The target is a DUF493 domain-containing protein from Chlorobiales, possibly just one domain of it. The binding site spans helices, strands and loops, mixing hydrophobic patches with positively charged side chains. The binder is a nanobody.

Target sequence: MKDISFDRLQARLDEEKYPSPFVFKFIAPLERVNDVIKIFNPSPVTTKSSRNGNYISVTAELEMHSSSEIISIYRAASAIDGVILL

Starting nanobody: QVQLVESGGGLVQAGGSLRLSCAASGRTFDILTMAWFRQAPGKEREFVAAVDIVGNILYADSVKGRFTISRDNAKNTVFLQMNSLKPEDTAVYYCAASTGFGPSIEFFGADYWGQGTQVTVSS

The predicted pose of the binder on its target:
């Protein structure tokens, strides 16, 4: 089921040239933000809190070498409860 | 490249329900994260709900349990079912979409916005 959704995203990403910088942005509940940051370790991330502080956006720019590498990051993030892929 | 058109707003008494629709036109609805925002007069636009490309959902605390977001990829439409409406829900409701490629570092950087639909909840 989830593989079909990523198939269309991967087809779009296959149109890009690699290696290429790619910007990831995920929204995470406060209690899960460290799990999201770990996906990117040791690469730095930028975080920003929602007005109430209950949610954190995590933004990371990484050099990606293939669409499959990008999809593996999206898949890891989507497995974390409450995370929204942007 | 993507156009969003909201509908379903109106006047309703407190405790009532409304269902908002957002029709998307353009090439790739099913790879967009879809969201609803709202803005009351004199206030900042605020997040209401989002559904991402794999079906994960996020609600603002103020609407959790009362509002339900859903998407129908076959119809290129996202919905907001609003139950147990309160006067403080009065606002213009905006449909929004993100492609995940946007450079914005704002909390919820949407790439596309609709023109909005008015919801008025009377006491």
């Amino acid at each position: 089921m989830k593989d079909i959704s990523f198939d269309r995203l991967q087809a779009r990403l296959d149109e890009e040239k690699y290696p290429s910088p790619f910007v990831f942005k995920f929204i995470a509940p406060l209690e899960r933000v460290n799990d999201v940051i770990k996906i990117f370790n040791p690469s730095p991330v930028t975080t920003k809190s929602s007005r109430n502080g209950n949610y954190i956006s995590v933004t990371a720019e990484l050099e990606m070498h293939s669409s499959s590498e990008i999809i593996s990051i999206y898949r890891a993030a989507s497995a974390i409860d409450g995370v929204i892929l942007l | 490249q993507v156009q969003l058109v909201e509908s379903g707003g109106g006047l309703v008494q407190a405790g009532g329900s409304l269902r908002l629709s957002c029709a998307a036109s353009g090439r790739t609805f099913d790879i967009l994260t879809m969201a609803w925002f709202r803005q009351a007069p004199g206030k900042e636009r605020e997040f209401v709900a989002a559904v991402d490309i794999v079906g994960n959902i996020l609600y603002a605390d103020s609407v959790k349990g009362r509002f339900t977001i859903s998407r129908d990829n076959a119809k290129n439409t996202v919905f907001l079912q609003m139950n147990s409406l309160k006067p403080e829900d009065t606002a213009v409701y905006y449909c929004a979409a993100s492609t995940g490629f946007g450079p914005s570092i704002e909390f919820f950087g949407a790439d596309y916005w609709g023109q909005g639909t008015q919801v008025t909840v009377s006491s």

Numbering runs sequentially along each chain, without an antibody scheme. Every structure here is computed, and every outcome is a model's estimate of interface quality, with nothing measured.

At the start, the nanobody's CDR1 meets the target's helical R8, L9 and R12, CDR2 lies along target V83 to L85, and CDR3 reaches the strands. Each design is made from the template, the best sequence so far, and compared with it. Swaps carry forward only when a design becomes the template.

## N56F

In CDR2, N56 hydrogen-bonds to the backbone of target V83. What does N56F do?

Prediction: The calculation strongly disfavors it and finds no reliable pose. Phenylalanine's ring cannot make that hydrogen bond, and its bulk may also crowd the target loop.

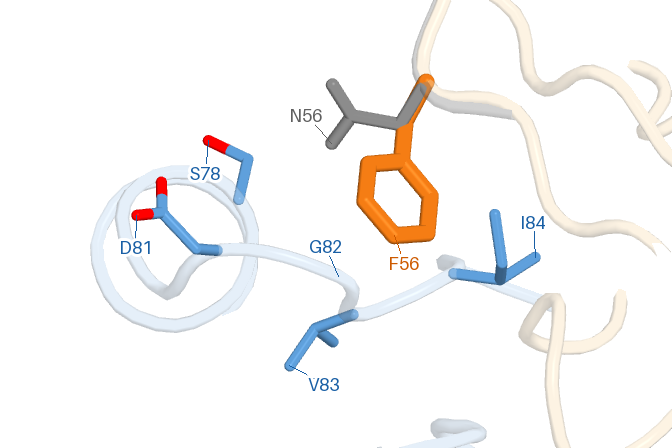
N56F laid onto the template's pose near target V83 and I84, with the old side chain gray, the new one orange and target residues blue. Each close-up shows one of several predicted models, with close polar atoms joined by dashes; the text follows the consensus of the predictions, so the two can differ.

## E106L

E106, in CDR3, only grazes target K25 and K48. How does the hydrophobic swap E106L fare?

Prediction: It is heavily disfavored, and the nanobody cannot be placed with confidence. A negative charge near these lysines may matter despite the light contact.

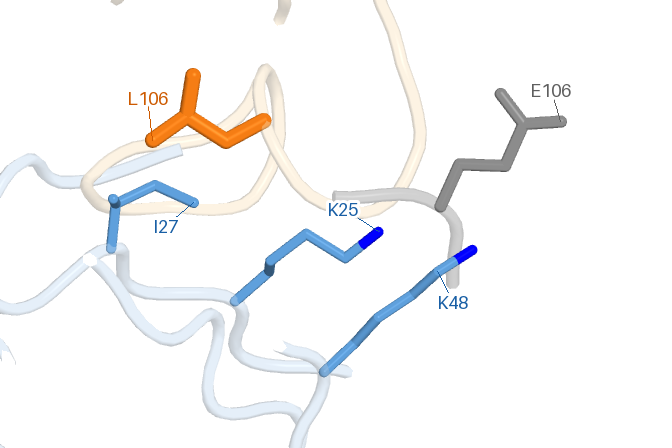
E106L laid onto the template's pose, with target K25, I27 and K48.

## F108W

CDR3's F108 rests against target I27 and L86. What follows from enlarging the ring with F108W?

Prediction: The calculation favors it, making this design the template. W108 keeps target I27 but leaves L86, while the binder's F107 gains target K48. The larger ring may seat CDR3 better against the strands.

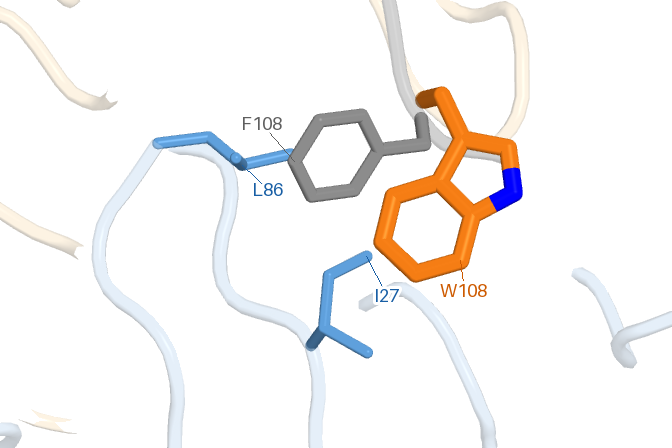
F108W with target I27 and L86.

## D52T

D52, in CDR2, packs against target L85 and hydrogen-bonds to its backbone. How does D52T compare?

Prediction: This swap is disfavored. T52 still touches target L85, but the hydrogen bond goes, the pose shifts, and framework E44 loses its salt bridge to target R51. Aspartate probably helps hold the nanobody in register.

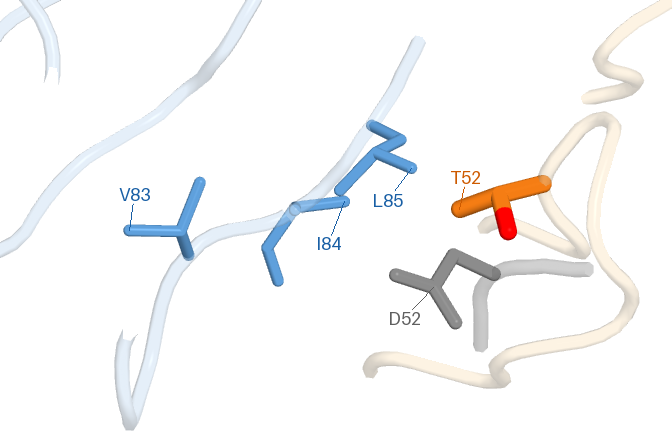
D52T beside target V83, I84 and L85.

## F101D

F101 of CDR3 lies against target L13 and F22. What happens when F101D puts a charge there?

Prediction: The design is disfavored by the calculation. D101 forms a salt bridge with target R12, but the ring's packing disappears and binder D30 loses target R8. The new ion pair apparently cannot repay those losses.

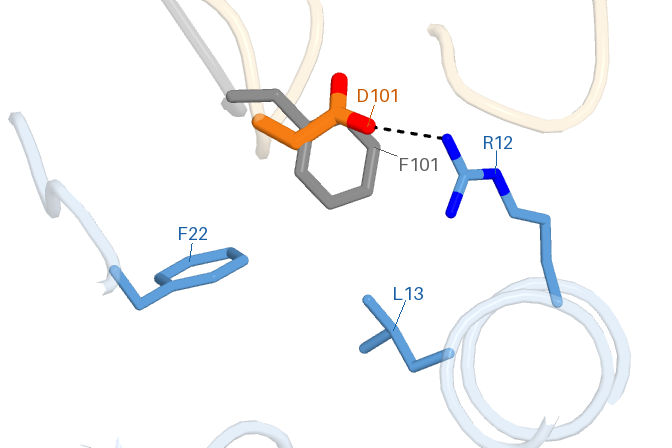
F101D with target R12, L13 and F22.

## V54H

In CDR2, V54 nestles against target I4, F6 and L85. What is the effect of V54H?

Prediction: The calculation disfavors histidine. Of those partners, H54 keeps only F6, and binder D30 switches from target R8 to R12. A larger, more polar ring seems a poor match for this hydrophobic spot.

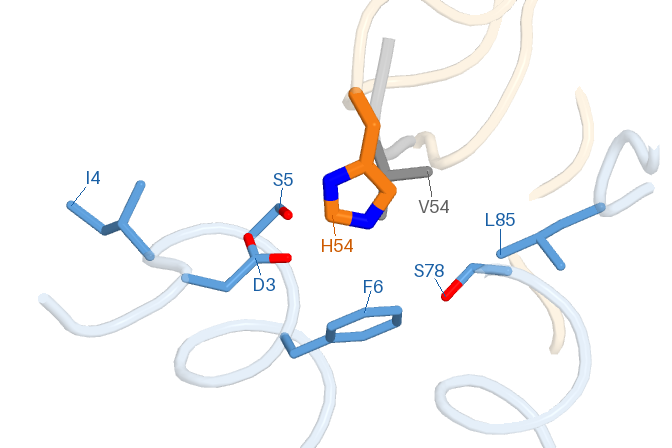
V54H near target I4, F6 and L85.

## L58F and I105Q

CDR2's L58 packs against target Y55 and I84, while CDR3's I105 brushes target K25 and T59. How do L58F and I105Q fare together?

Prediction: The pair is strongly disfavored. F58 retains both partners, Q105 makes no lasting contact, and CDR1 moves from target R8 toward R12. These contacts do not reveal which swap is responsible.

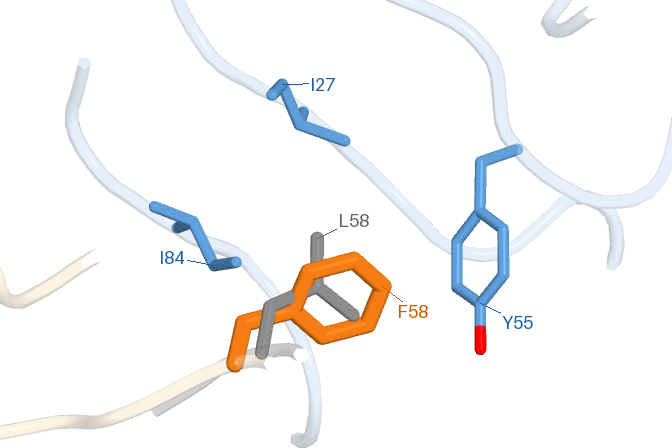
L58F with target I27, Y55 and I84.

## G100Q and F107I

In CDR3, G100 lightly touches target F22, V23, Y74 and L86. F107 spreads over target I27, K48 to S50 and Y55 to S57. What comes of combining G100Q with F107I?

Prediction: The calculation is essentially indifferent, so the template stays. Q100 packs against target Y74 and L86, whereas I107 holds only K48. A gain may offset a loss, but neither swap is tested alone.

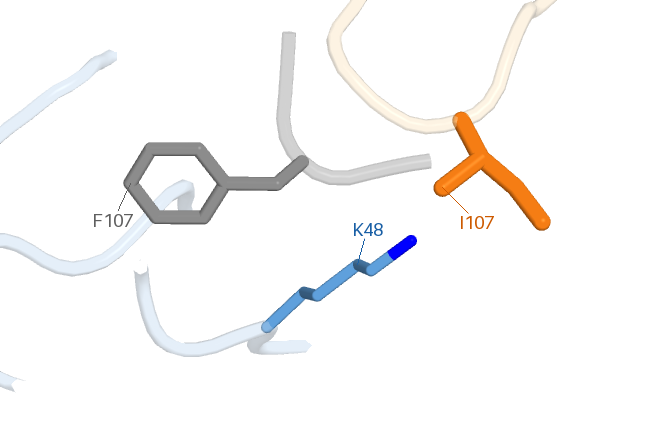
F107I beside target K48, with the old binder laid onto the new pose.

## L58V

Binder L58 sits against target Y55 and I84. What if L58V shortens it?

Prediction: Valine is sharply disfavored, leaving no dependable pose. It is still hydrophobic, but its shorter side chain, branched close to the backbone, may fail to reach these partners.

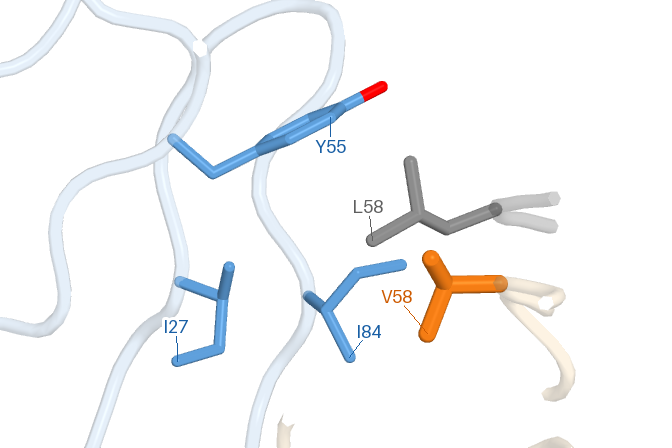
L58V with target I27, Y55 and I84.

## L58Q

L58Q offers a longer, polar side chain where the binder's leucine meets target Y55 and I84. How does that compare with the template?

Prediction: The calculation strongly disfavors it, again without a trustworthy pose. Taken with valine, and less directly phenylalanine, this suggests that both leucine's shape and its hydrophobicity matter.

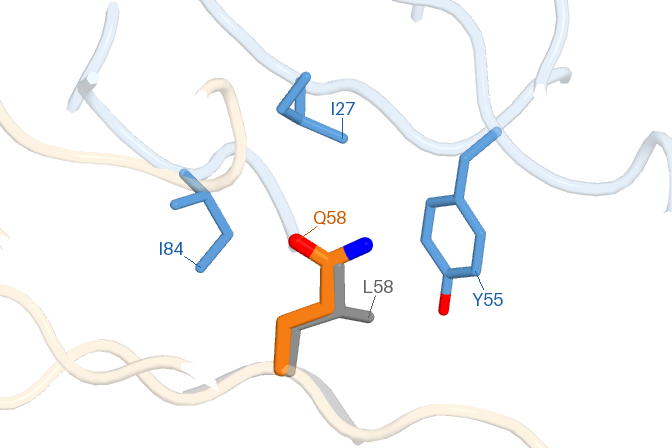
L58Q laid onto the template's pose near target I27, Y55 and I84.

## F29E and I53L

CDR1's F29 has no consistent target contact, and CDR2's I53 packs against target F6, Y74 and L85. What do F29E and I53L do together?

Prediction: They are strongly favored, and both enter the template. E29 lies against target R12, and binder D30 moves its salt bridge from target R8 to R12. L53 packs against target S5 and L85, and its backbone hydrogen-bonds to S5. Charge pairing and a better helix fit are both plausible causes, and neither swap can take sole credit.

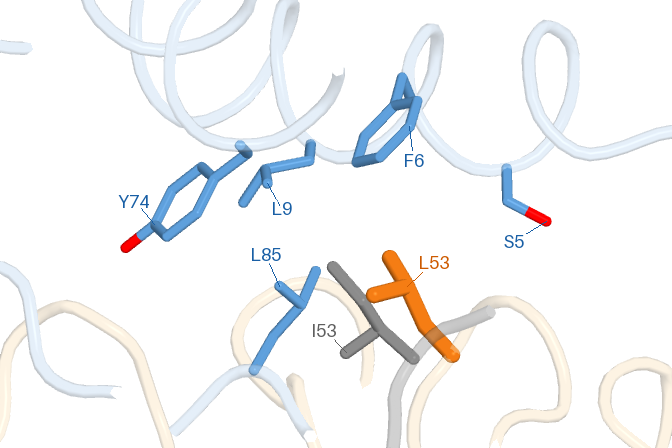
I53L among target S5, F6, L9, Y74 and L85.

## V54Y

In the current template, binder V54 contacts target K2 and F6. What does the aromatic swap V54Y bring?

Prediction: It is heavily disfavored by the calculation. Y54 packs against target I4, F6 and L85, but binder D52 loses its hydrogen bond to L85 and binder E29 loses target R12. As with histidine, a ring here seems to disturb contacts elsewhere.

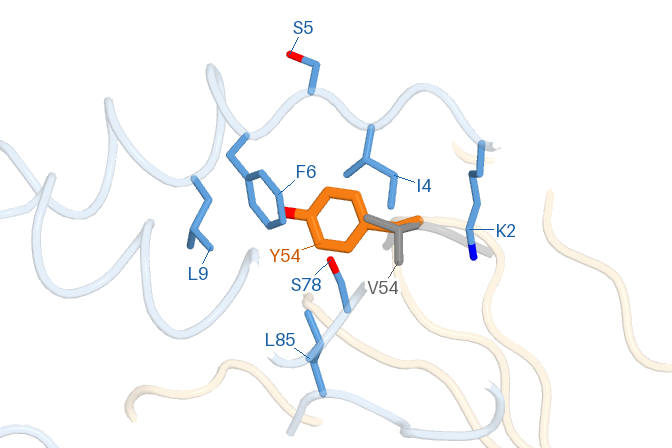
V54Y with target K2, I4, F6 and L85.

## G100S

Binder G100 now skims target F22, V23 and Y74. What does the small addition G100S do?

Prediction: The result is about level, and the template stands. S100 only brushes target L9, F22 and Y74, probably burying too little surface to matter.

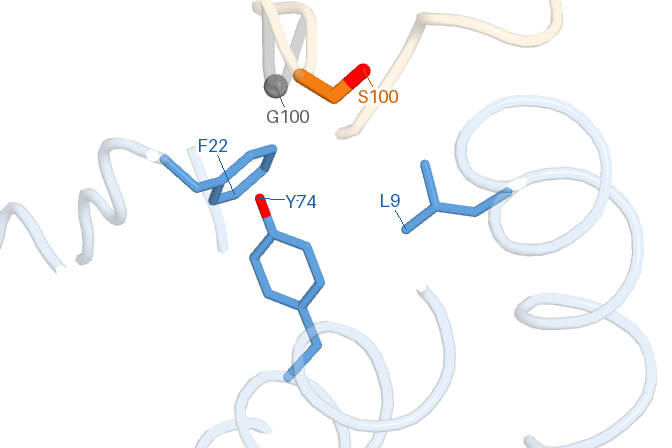
G100S near target L9, F22 and Y74.

## F101W

Binder F101 now rests against target R12, L13, E16 and F22. How does F101W change things?

Prediction: It is neither favored nor disfavored, so phenylalanine stays. W101 keeps those partners and adds target L9. There seems to be room for a larger ring, but little reward.

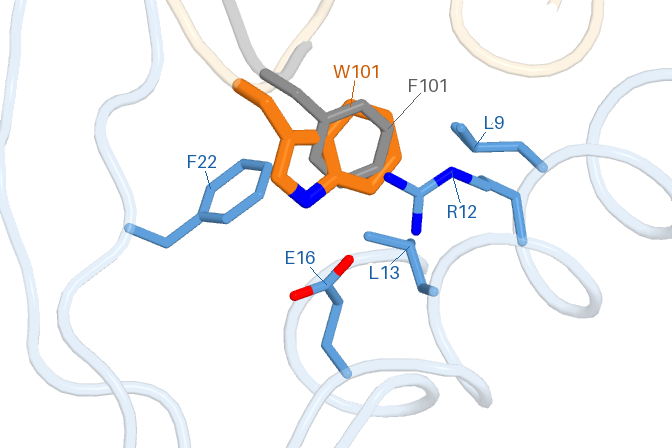
F101W with target L9, R12, L13, E16 and F22.

## L32Y and E106R

CDR1's L32 packs against target L9, Y74 and L86, and the backbone of CDR3's E106 hydrogen-bonds to target K25. What is the outcome of L32Y with E106R?

Prediction: The calculation strongly disfavors the pair and settles on no convincing pose. Tyrosine may overfill its site, and arginine may repel the target's lysines. The latter would fit E106L, which also removes the acid, but either swap could be responsible.

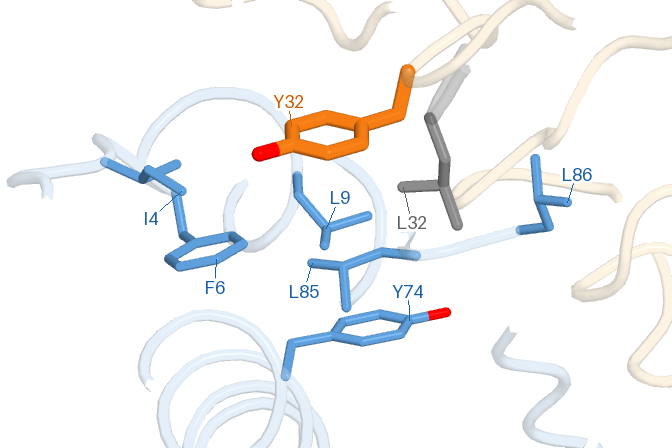
L32Y near target L9, Y74 and L86.

## F101Y

F101Y adds a hydroxyl to the binder ring that contacts target R12, L13, E16 and F22. What does the calculation make of it?

Prediction: Tyrosine is disfavored. Its partners are unchanged, so the contacts leave this unexplained. Since aspartate also loses ground while tryptophan holds level, a polar oxygen may be unwelcome here.

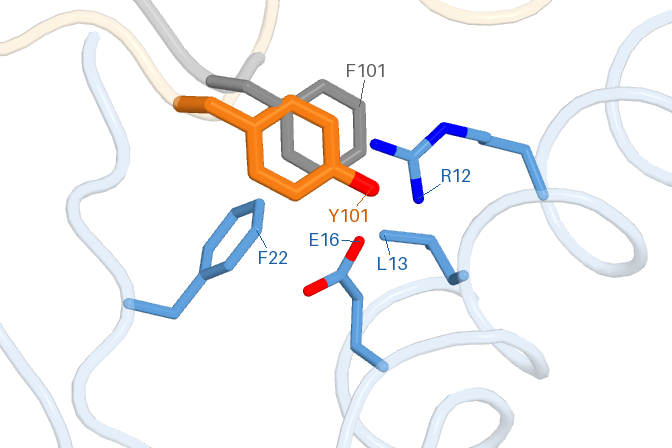
F101Y beside target R12, L13, E16 and F22.

## E29Y

Binder E29 lies against target R12. How does E29Y, trading the acid for a ring, fare?

Prediction: The calculation disfavors the trade. Y29 still packs against target R12, which suggests that glutamate's negative charge contributes beyond simple contact.

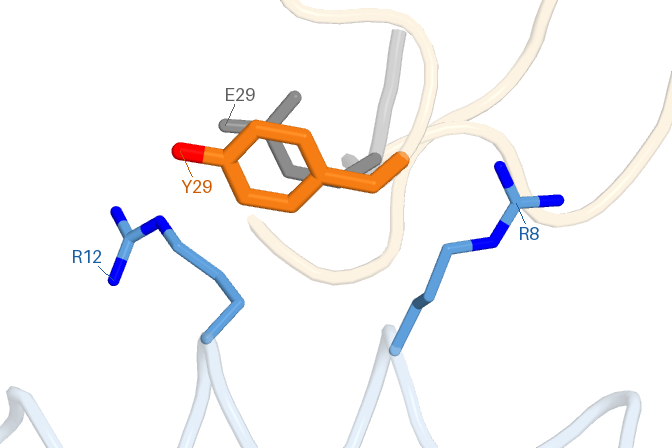
E29Y with target R8 and R12.

## G100L

Binder G100 makes only glancing contact with target F22, V23 and Y74. What happens with G100L?

Prediction: Leucine is favored and joins the template. L100 packs against target L9, L13 and F22, although binder R27 loses a salt bridge to target E15 and binder L32 leaves target Y74. Leucine probably fills a hydrophobic hollow that glycine and serine leave open.

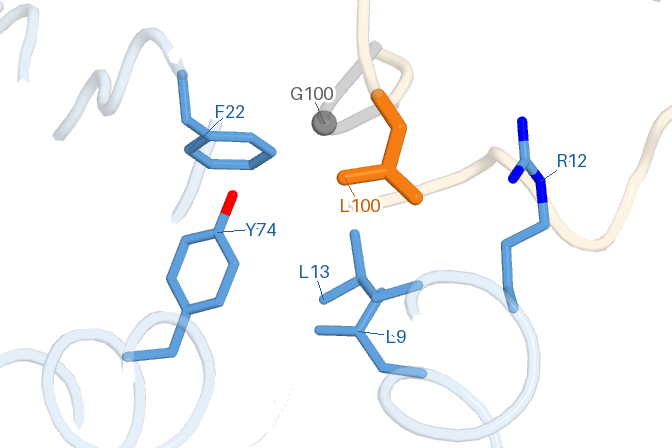
G100L among target L9, R12, L13, F22 and Y74.

## What this target wants

The best design carries F29E, I53L, G100L and F108W. The calculation strongly favors it over the start and models its interface with confidence.

Final nanobody: QVQLVESGGGLVQAGGSLRLSCAASGRTEDILTMAWFRQAPGKEREFVAAVDLVGNILYADSVKGRFTISRDNAKNTVFLQMNSLKPEDTAVYYCAASTLFGPSIEFWGADYWGQGTQVTVSS

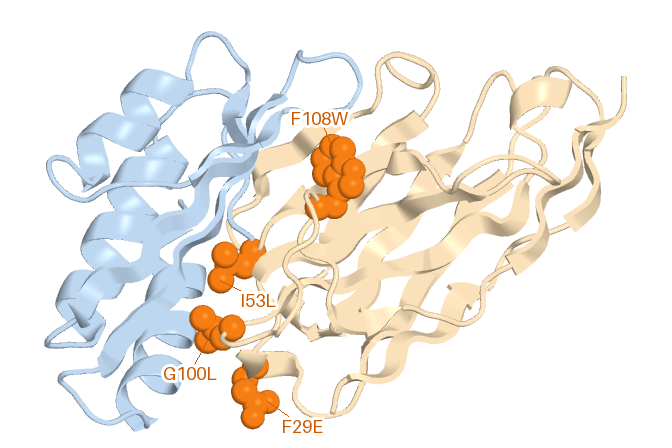
The final complex, with the target pale blue, the binder pale orange and side chains that differ from the start as orange spheres.

Along the target's first helix, the predictions favor acids at binder 29 and 30 facing R12, and leucine at binder 100 against L9, L13 and F22. Binder 101 suits phenylalanine or tryptophan. Leucines at binder 32 and 53 also pack against this helix, though neither is tested alone.

At the target's V83 to L86 stretch, the predictions favor keeping the binder's hydrogen bonds to the backbone, made by D52 and N56 and joined by the untested T33. Binder 54 suits compact valine against target F6, and binder 58 suits leucine against target Y55 and I84. Over the strands, the favored design has tryptophan at binder 108, glutamate at 106 near the target's lysines, and a broadly packed phenylalanine at 107, although a paired design tolerates isoleucine there.

The predictions argue against rings at binder 54, valine or glutamine at 58, aspartate or tyrosine at 101, and giving up the polar side chains at 29, 52, 56 or 106.